Substitutions in a nanobody against a YCII-related domain protein

The starting design was a nanobody modelled against a YCII-related domain-containing protein from Acidobacteriaceae. All structures and binding outcomes here were computed, not measured, and may be mistaken.

Target: MELMAHFFIKLIGPRPTFPFDMNESERALMTQHAQYFQERFNQRKVLIYGPVMDPQGPYGMGVLEVADDAEARGIMDADPSVVAGLNRYEMYPMKIGGAQASAV

Starting nanobody: QVQLVESGGGVVQPGRSLRLSCAASGSTLRLVFQGWYRQAPGKQRELVASIDIEVDITNYADSVKGRFTISRDNSKNTMYLQMNSLKPEDTAVYYCYAWFTMKISPNAAMFFFYWGQGTQVTVSS

The two are predicted to dock like this:
Amino acid sequence: MELMAHFFIKLIGPRPTFPFDMNESERALMTQHAQYFQERFNQRKVLIYGPVMDPQGPYGMGVLEVADDAEARGIMDADPSVVAGLNRYEMYPMKIGGAQASAV
Amino acid sequence: QVQLVESGGGVVQPGRSLRLSCAASGSTLRLVFQGWYRQAPGKQRELVASIDIEVDITNYADSVKGRFTISRDNSKNTMYLQMNSLKPEDTAVYYCYAWFTMKISPNAAMFFFYWGQGTQVTVSS
């Protein structure tokens, strides 16, 4: 039996109108961020991710599958958008109750 | 290249109406979400209204609920913002924005976000 930990990630942009009003440098960082998350998804470290259209301000979400909270923090602390100070994140342990495949 | 072009701004008296338009062009990507944000002089930008293209669900900022209505004309690929009962505090540059998606594999997509140049709305006596 493999023991894995799961974490919910909320990725929070610099303002409520982000990402819809990105300037050029912000757009470049978000491109690097997207590539970074795609690679972790391909490595099976990210199970689900995508933008959430909260009317109080959009945010990114992710569910990580990792060995422990140190690995989760290591992944998020190395996100180019977090390193650059563009985005910040909140991280909460969670348990998976169920998961279904969905079309993208 | 994606272009979003706003129009319909102007100067009006309080209590009057304006209709803003946002025409999208230059994309073969799937459009999934559109909306408006605004910026008044010296103020932070705020989200005004949004529409989920795929399920036709709308949301509005509390300050404009009941007065503003977002809609789309699918045949013209154009989004509208009907602004009724305008108040001086509605004075701002209004920007439309759009969210596009593109599949990159059977189980992953990329997201692209754009905004227009803005159109000025001025409500004054």

Numbering runs sequentially along each chain, not by an antibody scheme. The nanobody's framework residues Y37, R45, L47 and W115 lay against the target's P16–D21 stretch, where R45 formed a salt bridge with D21. In CDR3, Y97, W99, F111 and F113 covered a hydrophobic patch made of target P19, F20, M22, P51 and M53, while I104 and N107 reached the helix carrying target Q38 and F41. F33 in CDR1 rested on target M53, and N59 in CDR2 on target P55. Each mutant was compared with its parent, the best design up to that point.

1. A108Q/M110E came out ahead in the prediction. Both original CDR3 residues had only grazed the target. Q108 lay against target F41 and Y49 and hydrogen-bonded to N42 and Y49, while E110 hydrogen-bonded to target Q38. Polar ends probably suited these polar partners, though the gain could not be divided between the substitutions. This mutant became the parent.

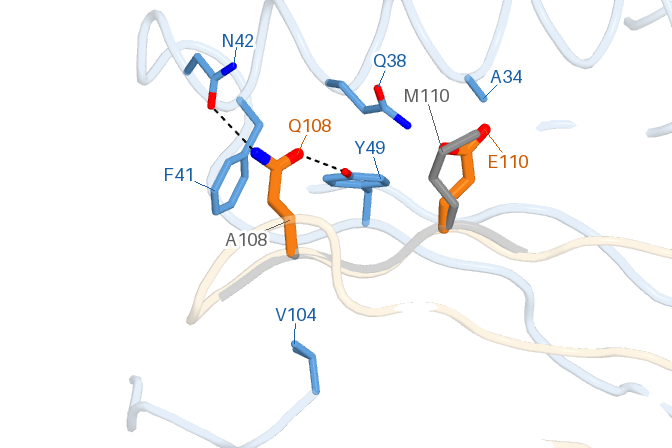
A108Q/M110E near target Q38, F41, N42 and Y49, with old side chains in gray, new ones in orange and target residues in blue. Each close-up shows one of several predicted models, with close polar atoms joined by dashes; the text goes by what most predictions agree on, which may be fewer bonds.

2. N107G/E110D was predicted to impair binding. D110 kept the hydrogen bond to target Q38, but G107 lost most of the asparagine's contact with target F41, and Q108 lost its bond to target N42. Glycine may have both removed packing and loosened the loop.

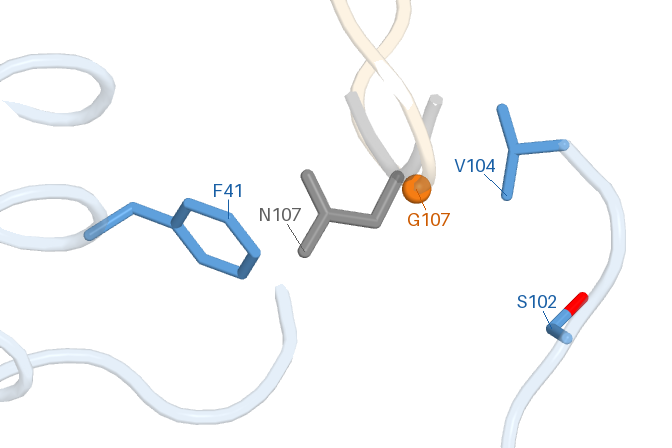
N107G beside target F41, S102 and V104.

3. Y97M/Q108L fell far behind in the prediction. M97 still touched target F20, and L108 lay on target Q38, F41 and Y49, but leucine could not make the glutamine's hydrogen bonds. Framework contacts with target T17 also disappeared. Either substitution could have been responsible.

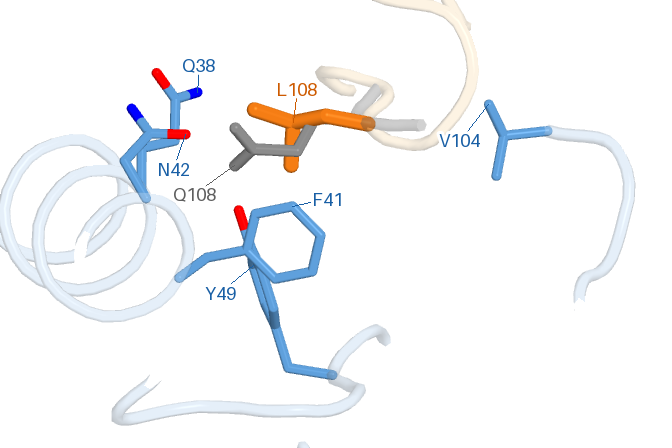
Q108L among target Q38, F41, N42 and Y49.

4. Y114R was predicted to impair binding severely, although the mutant could not be placed reliably on the target. Y114 had only brushed target R27. Repulsion between the arginines is conceivable, but no trustworthy contacts were available to support it.

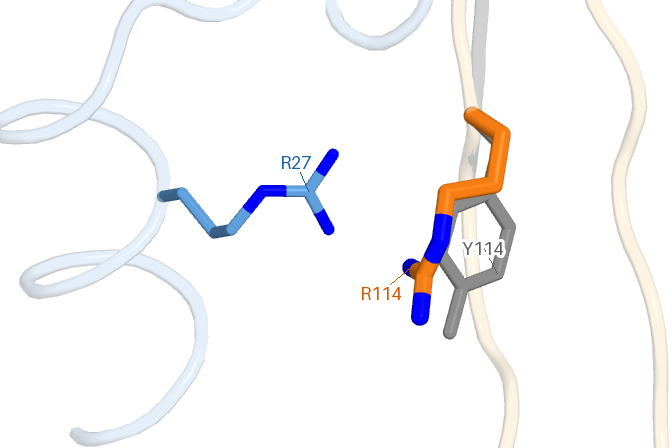
Y114R near target R27, with the mutant laid onto the parent's pose.

5. For Y97Q/F113I, predicted binding dropped sharply. F113 had covered target P19, F20 and M22, with its backbone hydrogen-bonded to R27, whereas I113 kept only P19. Q97 stayed on target F20, but the nanobody's R45 lost its salt bridge to target D21. Replacing both rings may have unsettled this side of the interface.

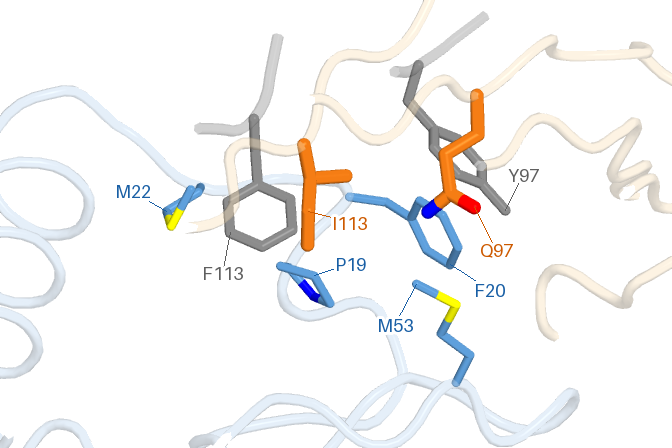
Y97Q/F113I around target P19, F20, M22 and M53.

6. Q108Y/F111L/Y114N came out behind in the prediction. Y108 leaned on target Q38, giving up the glutamine's packing and hydrogen bonds around F41, N42 and Y49. L111 still met target P51, and N114 remained marginal to target R27. The clearest local loss was thus at 108, though it was not tested separately.

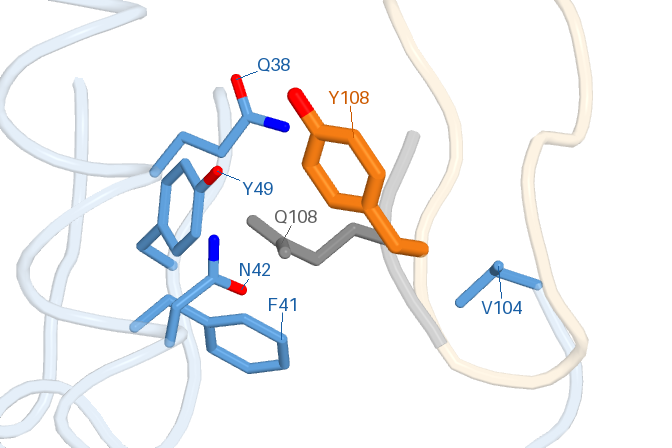
Q108Y near target Q38, F41, N42 and Y49.

7. Predicted binding weakened with F33T/Y97L. The small, polar T33 scarcely reached target M53, on which the phenylalanine had rested. L97 kept contact with target F20, but the nanobody's Y37 came away from target T17 and D21. Reduced cover of the hydrophobic patch was a plausible cause.

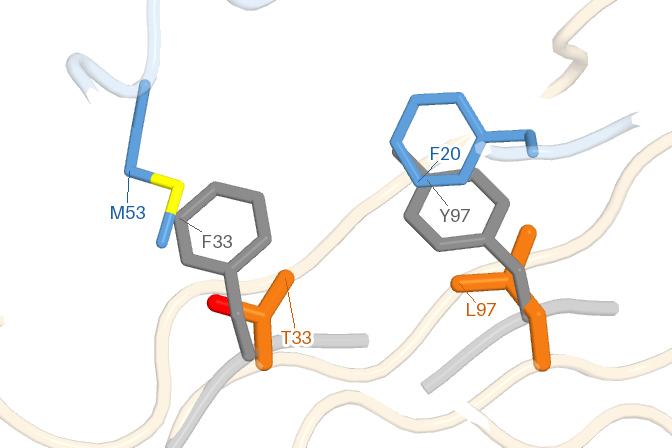
F33T/Y97L beside target F20 and M53.

8. E110D alone left predicted binding essentially unchanged, and the parent was kept. The shorter acid lost the hydrogen bond to target Q38 and only skimmed A34 and Q38, so that bond appeared dispensable. This also pointed to N107G as the likely liability in mutant 2.

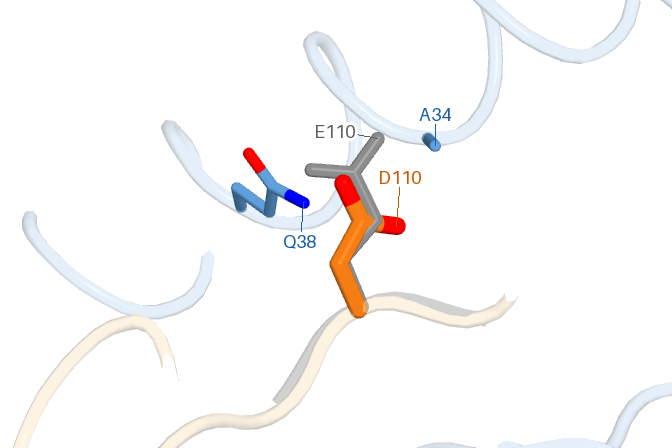
E110D beside target A34 and Q38.

9. N59W/Q108Y was predicted to impair binding greatly. W59 sat on target P55, as the asparagine had. Y108 packed against target Q38, F41 and Y49 and hydrogen-bonded to Y49 and the Q38 backbone, but not to N42. The nanobody's I104 left target Q38, while other contacts appeared elsewhere. These contacts did not explain so large a loss.

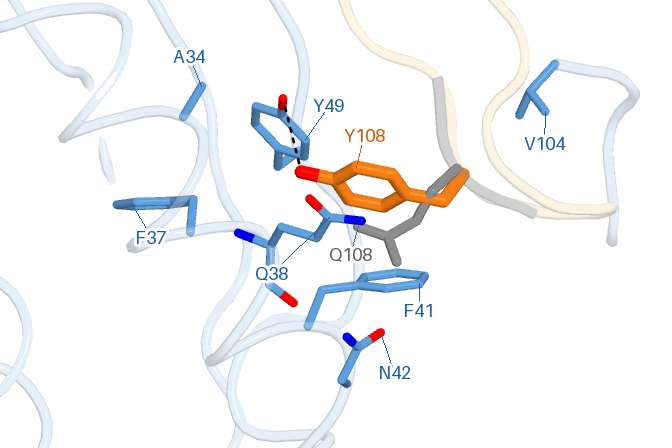
Q108Y among target Q38, F41, N42 and Y49.

10. F33L was predicted to improve binding. Leucine rested on target M53 just as phenylalanine had, so no new contact accounted for the gain. A smaller but still hydrophobic side chain may simply have fitted better. The substitution was carried forward.

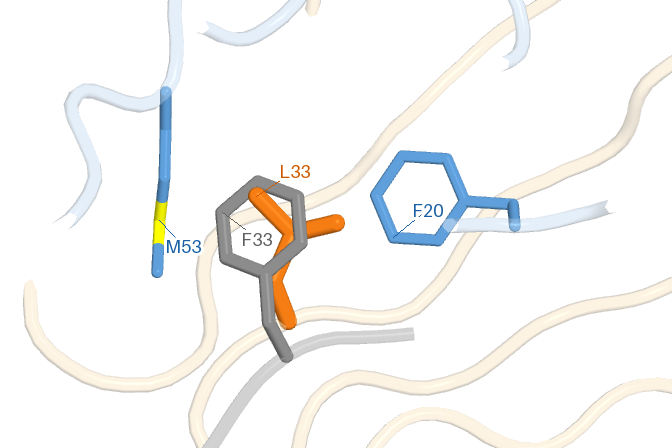
F33L beside target F20 and M53.

11. W99Y/M102R/F113A came out level with the parent in the prediction and was not kept. Y99 retained the tryptophan's contacts with target F20, P51 and M53 and added P19. A113 still touched target P19 and F20, and its backbone bonded to R27. Neither residue at 102 engaged the target consistently. In this combination, a ring at 113 was unnecessary.

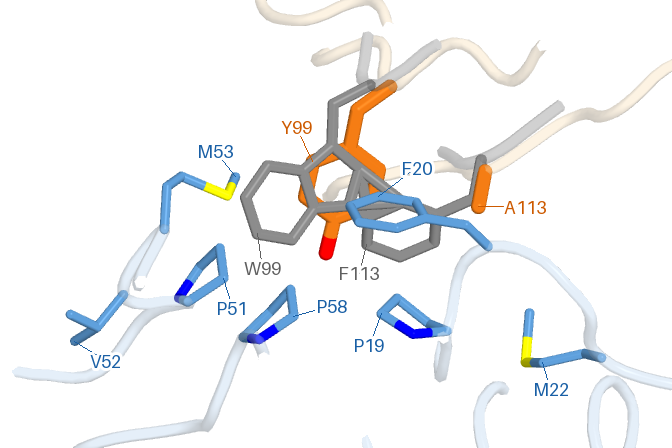
W99Y/F113A near target P19, F20, P51 and M53.

12. A109S/F113W made no appreciable difference to predicted binding, so the parent stayed. W113 extended beyond target P19 and F20 to M22 and P51 and made the backbone bond to R27, while S109 lost most of the alanine's contact with target V104. The effects may have cancelled, or both may have been small.

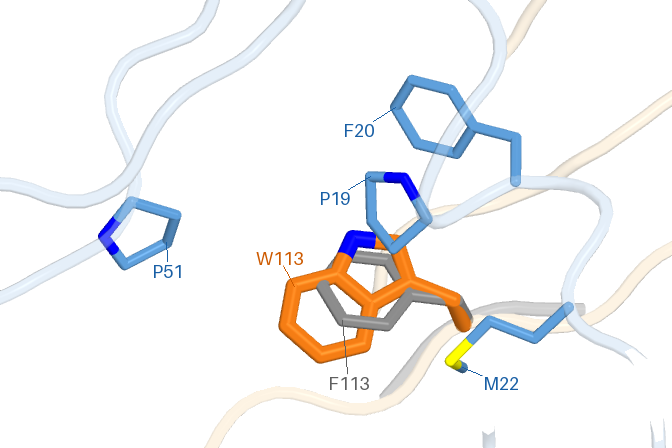
F113W against target P19, F20, M22 and P51.

13. V32L/W99M/N107R moved ahead in the prediction and became the parent. L32 lost the valine's contact with target M53. M99 kept M53 but released target F20 and P51, and the nanobody's L33 now reached F20. R107 lay on target F41, like the asparagine before it. The hydrophobic patch may have repacked more comfortably, but no single substitution could be credited.

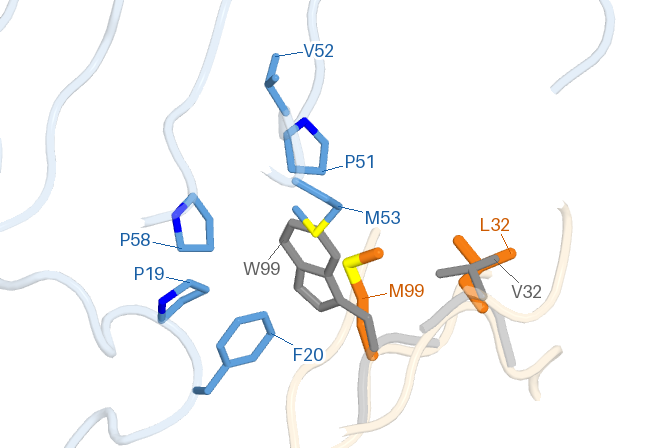
V32L/W99M near target F20, P51 and M53.

14. F113L came out behind in the prediction. Leucine preserved the contacts with target P19, F20 and M22 and the backbone bond to R27. The losses lay elsewhere: Y37 left target T17, W115 left target F20, and Q108 lost its bond to target N42. Since alanine had been tolerated in another combination, a subtle shift in seating seemed likelier than a simple need for bulk.

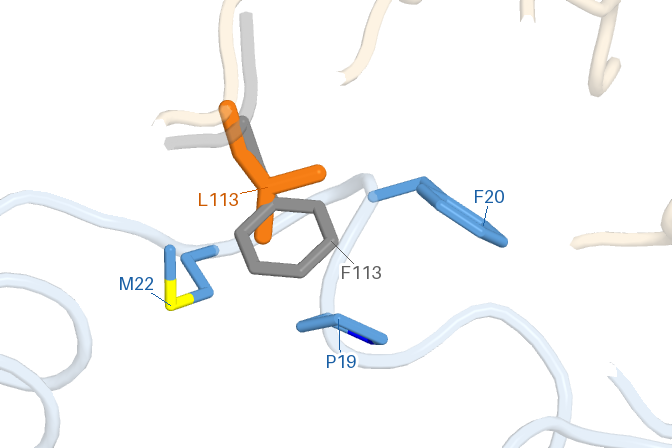
F113L against target P19, F20 and M22.

15. With Q108M, predicted binding held about steady, and glutamine was retained. Methionine gave up the hydrogen bonds to target N42 and Y49 but packed on Q38 as well as F41. Those bonds were therefore replaceable, perhaps by any gain in packing that a similarly slender, flexible side chain could offer.

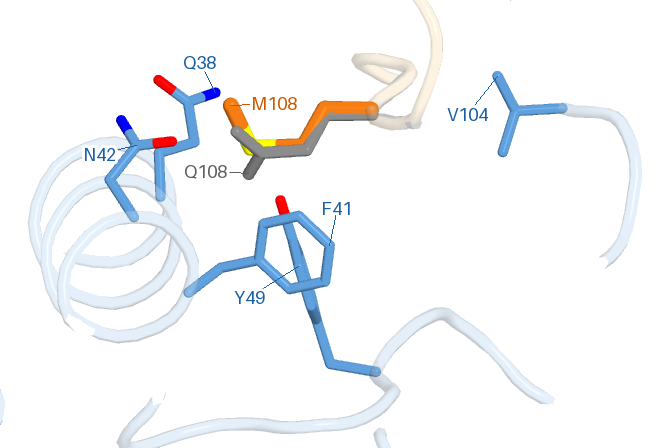
Q108M among target Q38, F41, N42 and Y49.

16. R107L/A109I/E110I was predicted to weaken binding. L107 stayed on target F41, but I109 lost the alanine's contact with target V104, and I110 lost the hydrogen bond to target Q38. Branched hydrophobic side chains may have fitted this partly polar surface poorly.

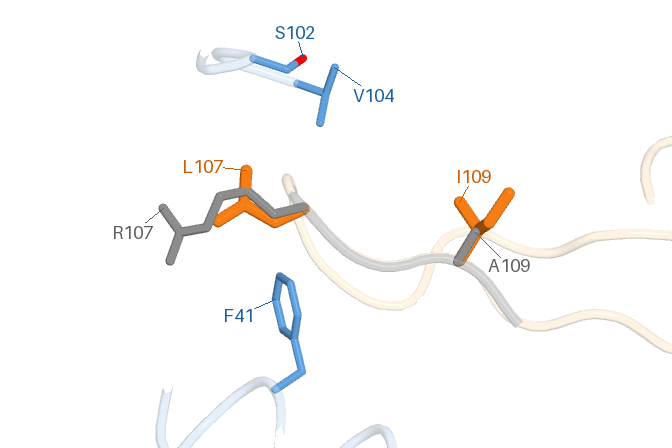
R107L/A109I near target F41, S102 and V104.

17. The prediction put Q34M/K103P/Q108G far behind. Position 34 had no stable target contact before or after. P103 lost the lysine's contact with target V104, and G108 traded the glutamine's interactions with target F41, N42 and Y49 for a backbone bond to Q38. Neighbouring I104 and A109 also lost packing, suggesting that proline and glycine had reshaped CDR3.

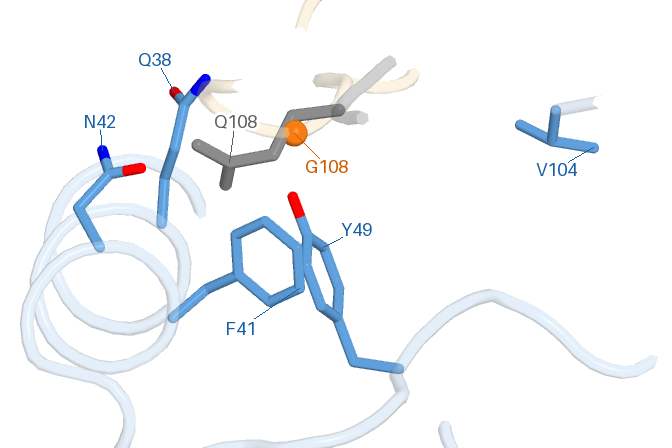
Q108G near target Q38, F41, N42 and Y49.

18. Y97S/E110G/F113Q caused a large fall in predicted binding. S97 no longer held target F20, and G110 lost target Q38. Q113 touched target F20 and bonded to its backbone but gave up P19, M22 and R27. Polar replacements probably served the hydrophobic patch poorly.

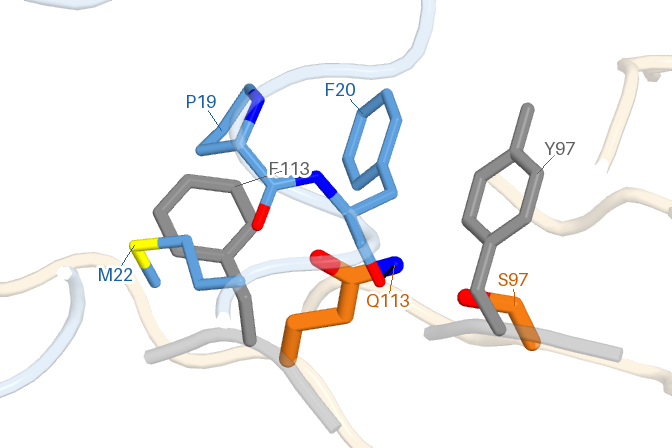
Y97S/F113Q beside target P19, F20 and M22.

The best design was mutant 13, which carried V32L/F33L/W99M/N107R/A108Q/M110E relative to the start. It came out far ahead of the starting nanobody in the prediction, with a confidently modelled interface.

Final nanobody: QVQLVESGGGVVQPGRSLRLSCAASGSTLRLLLQGWYRQAPGKQRELVASIDIEVDITNYADSVKGRFTISRDNSKNTMYLQMNSLKPEDTAVYYCYAMFTMKISPRQAEFFFYWGQGTQVTVSS

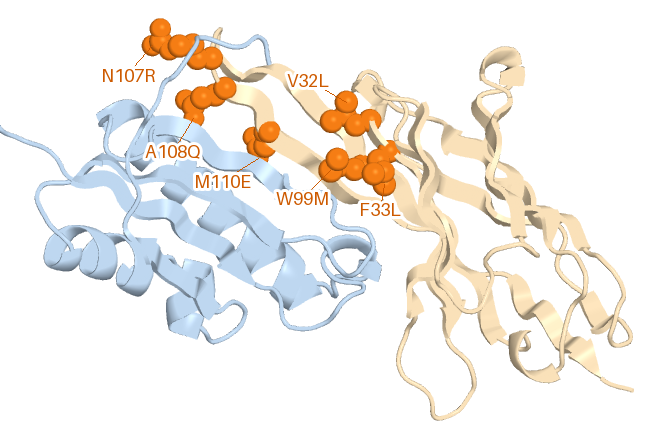
The final complex, with the target in pale blue, the nanobody in pale orange and side chains that differ from the start as orange spheres.

The predictions favored hydrophobic cover of target P19, F20, M22, P51 and M53, supplied by L33, Y97, M99, F111 and F113. Fit seemed to matter more than size: leucine beat phenylalanine at 33 but lost to it at 113. Every mutant that replaced Y97 fell behind, though always with another substitution present. Framework residues Y37, R45, L47 and W115 held the adjoining edge, including the salt bridge to target D21.

Around target Q38, F41, N42 and Y49, the predictions favored a long, unbranched side chain at 108, either glutamine or methionine, and a side chain at 107 able to lie on F41. Either acid served at 110, and K103 and the small A109 covered target V104. The changes to avoid were arginine at 114, with the caveat of its uncertain pose, and, on evidence mostly from combined substitutions, glycine or proline in this part of CDR3, tyrosine or leucine at 108, and polar side chains at 33, 97 or 113.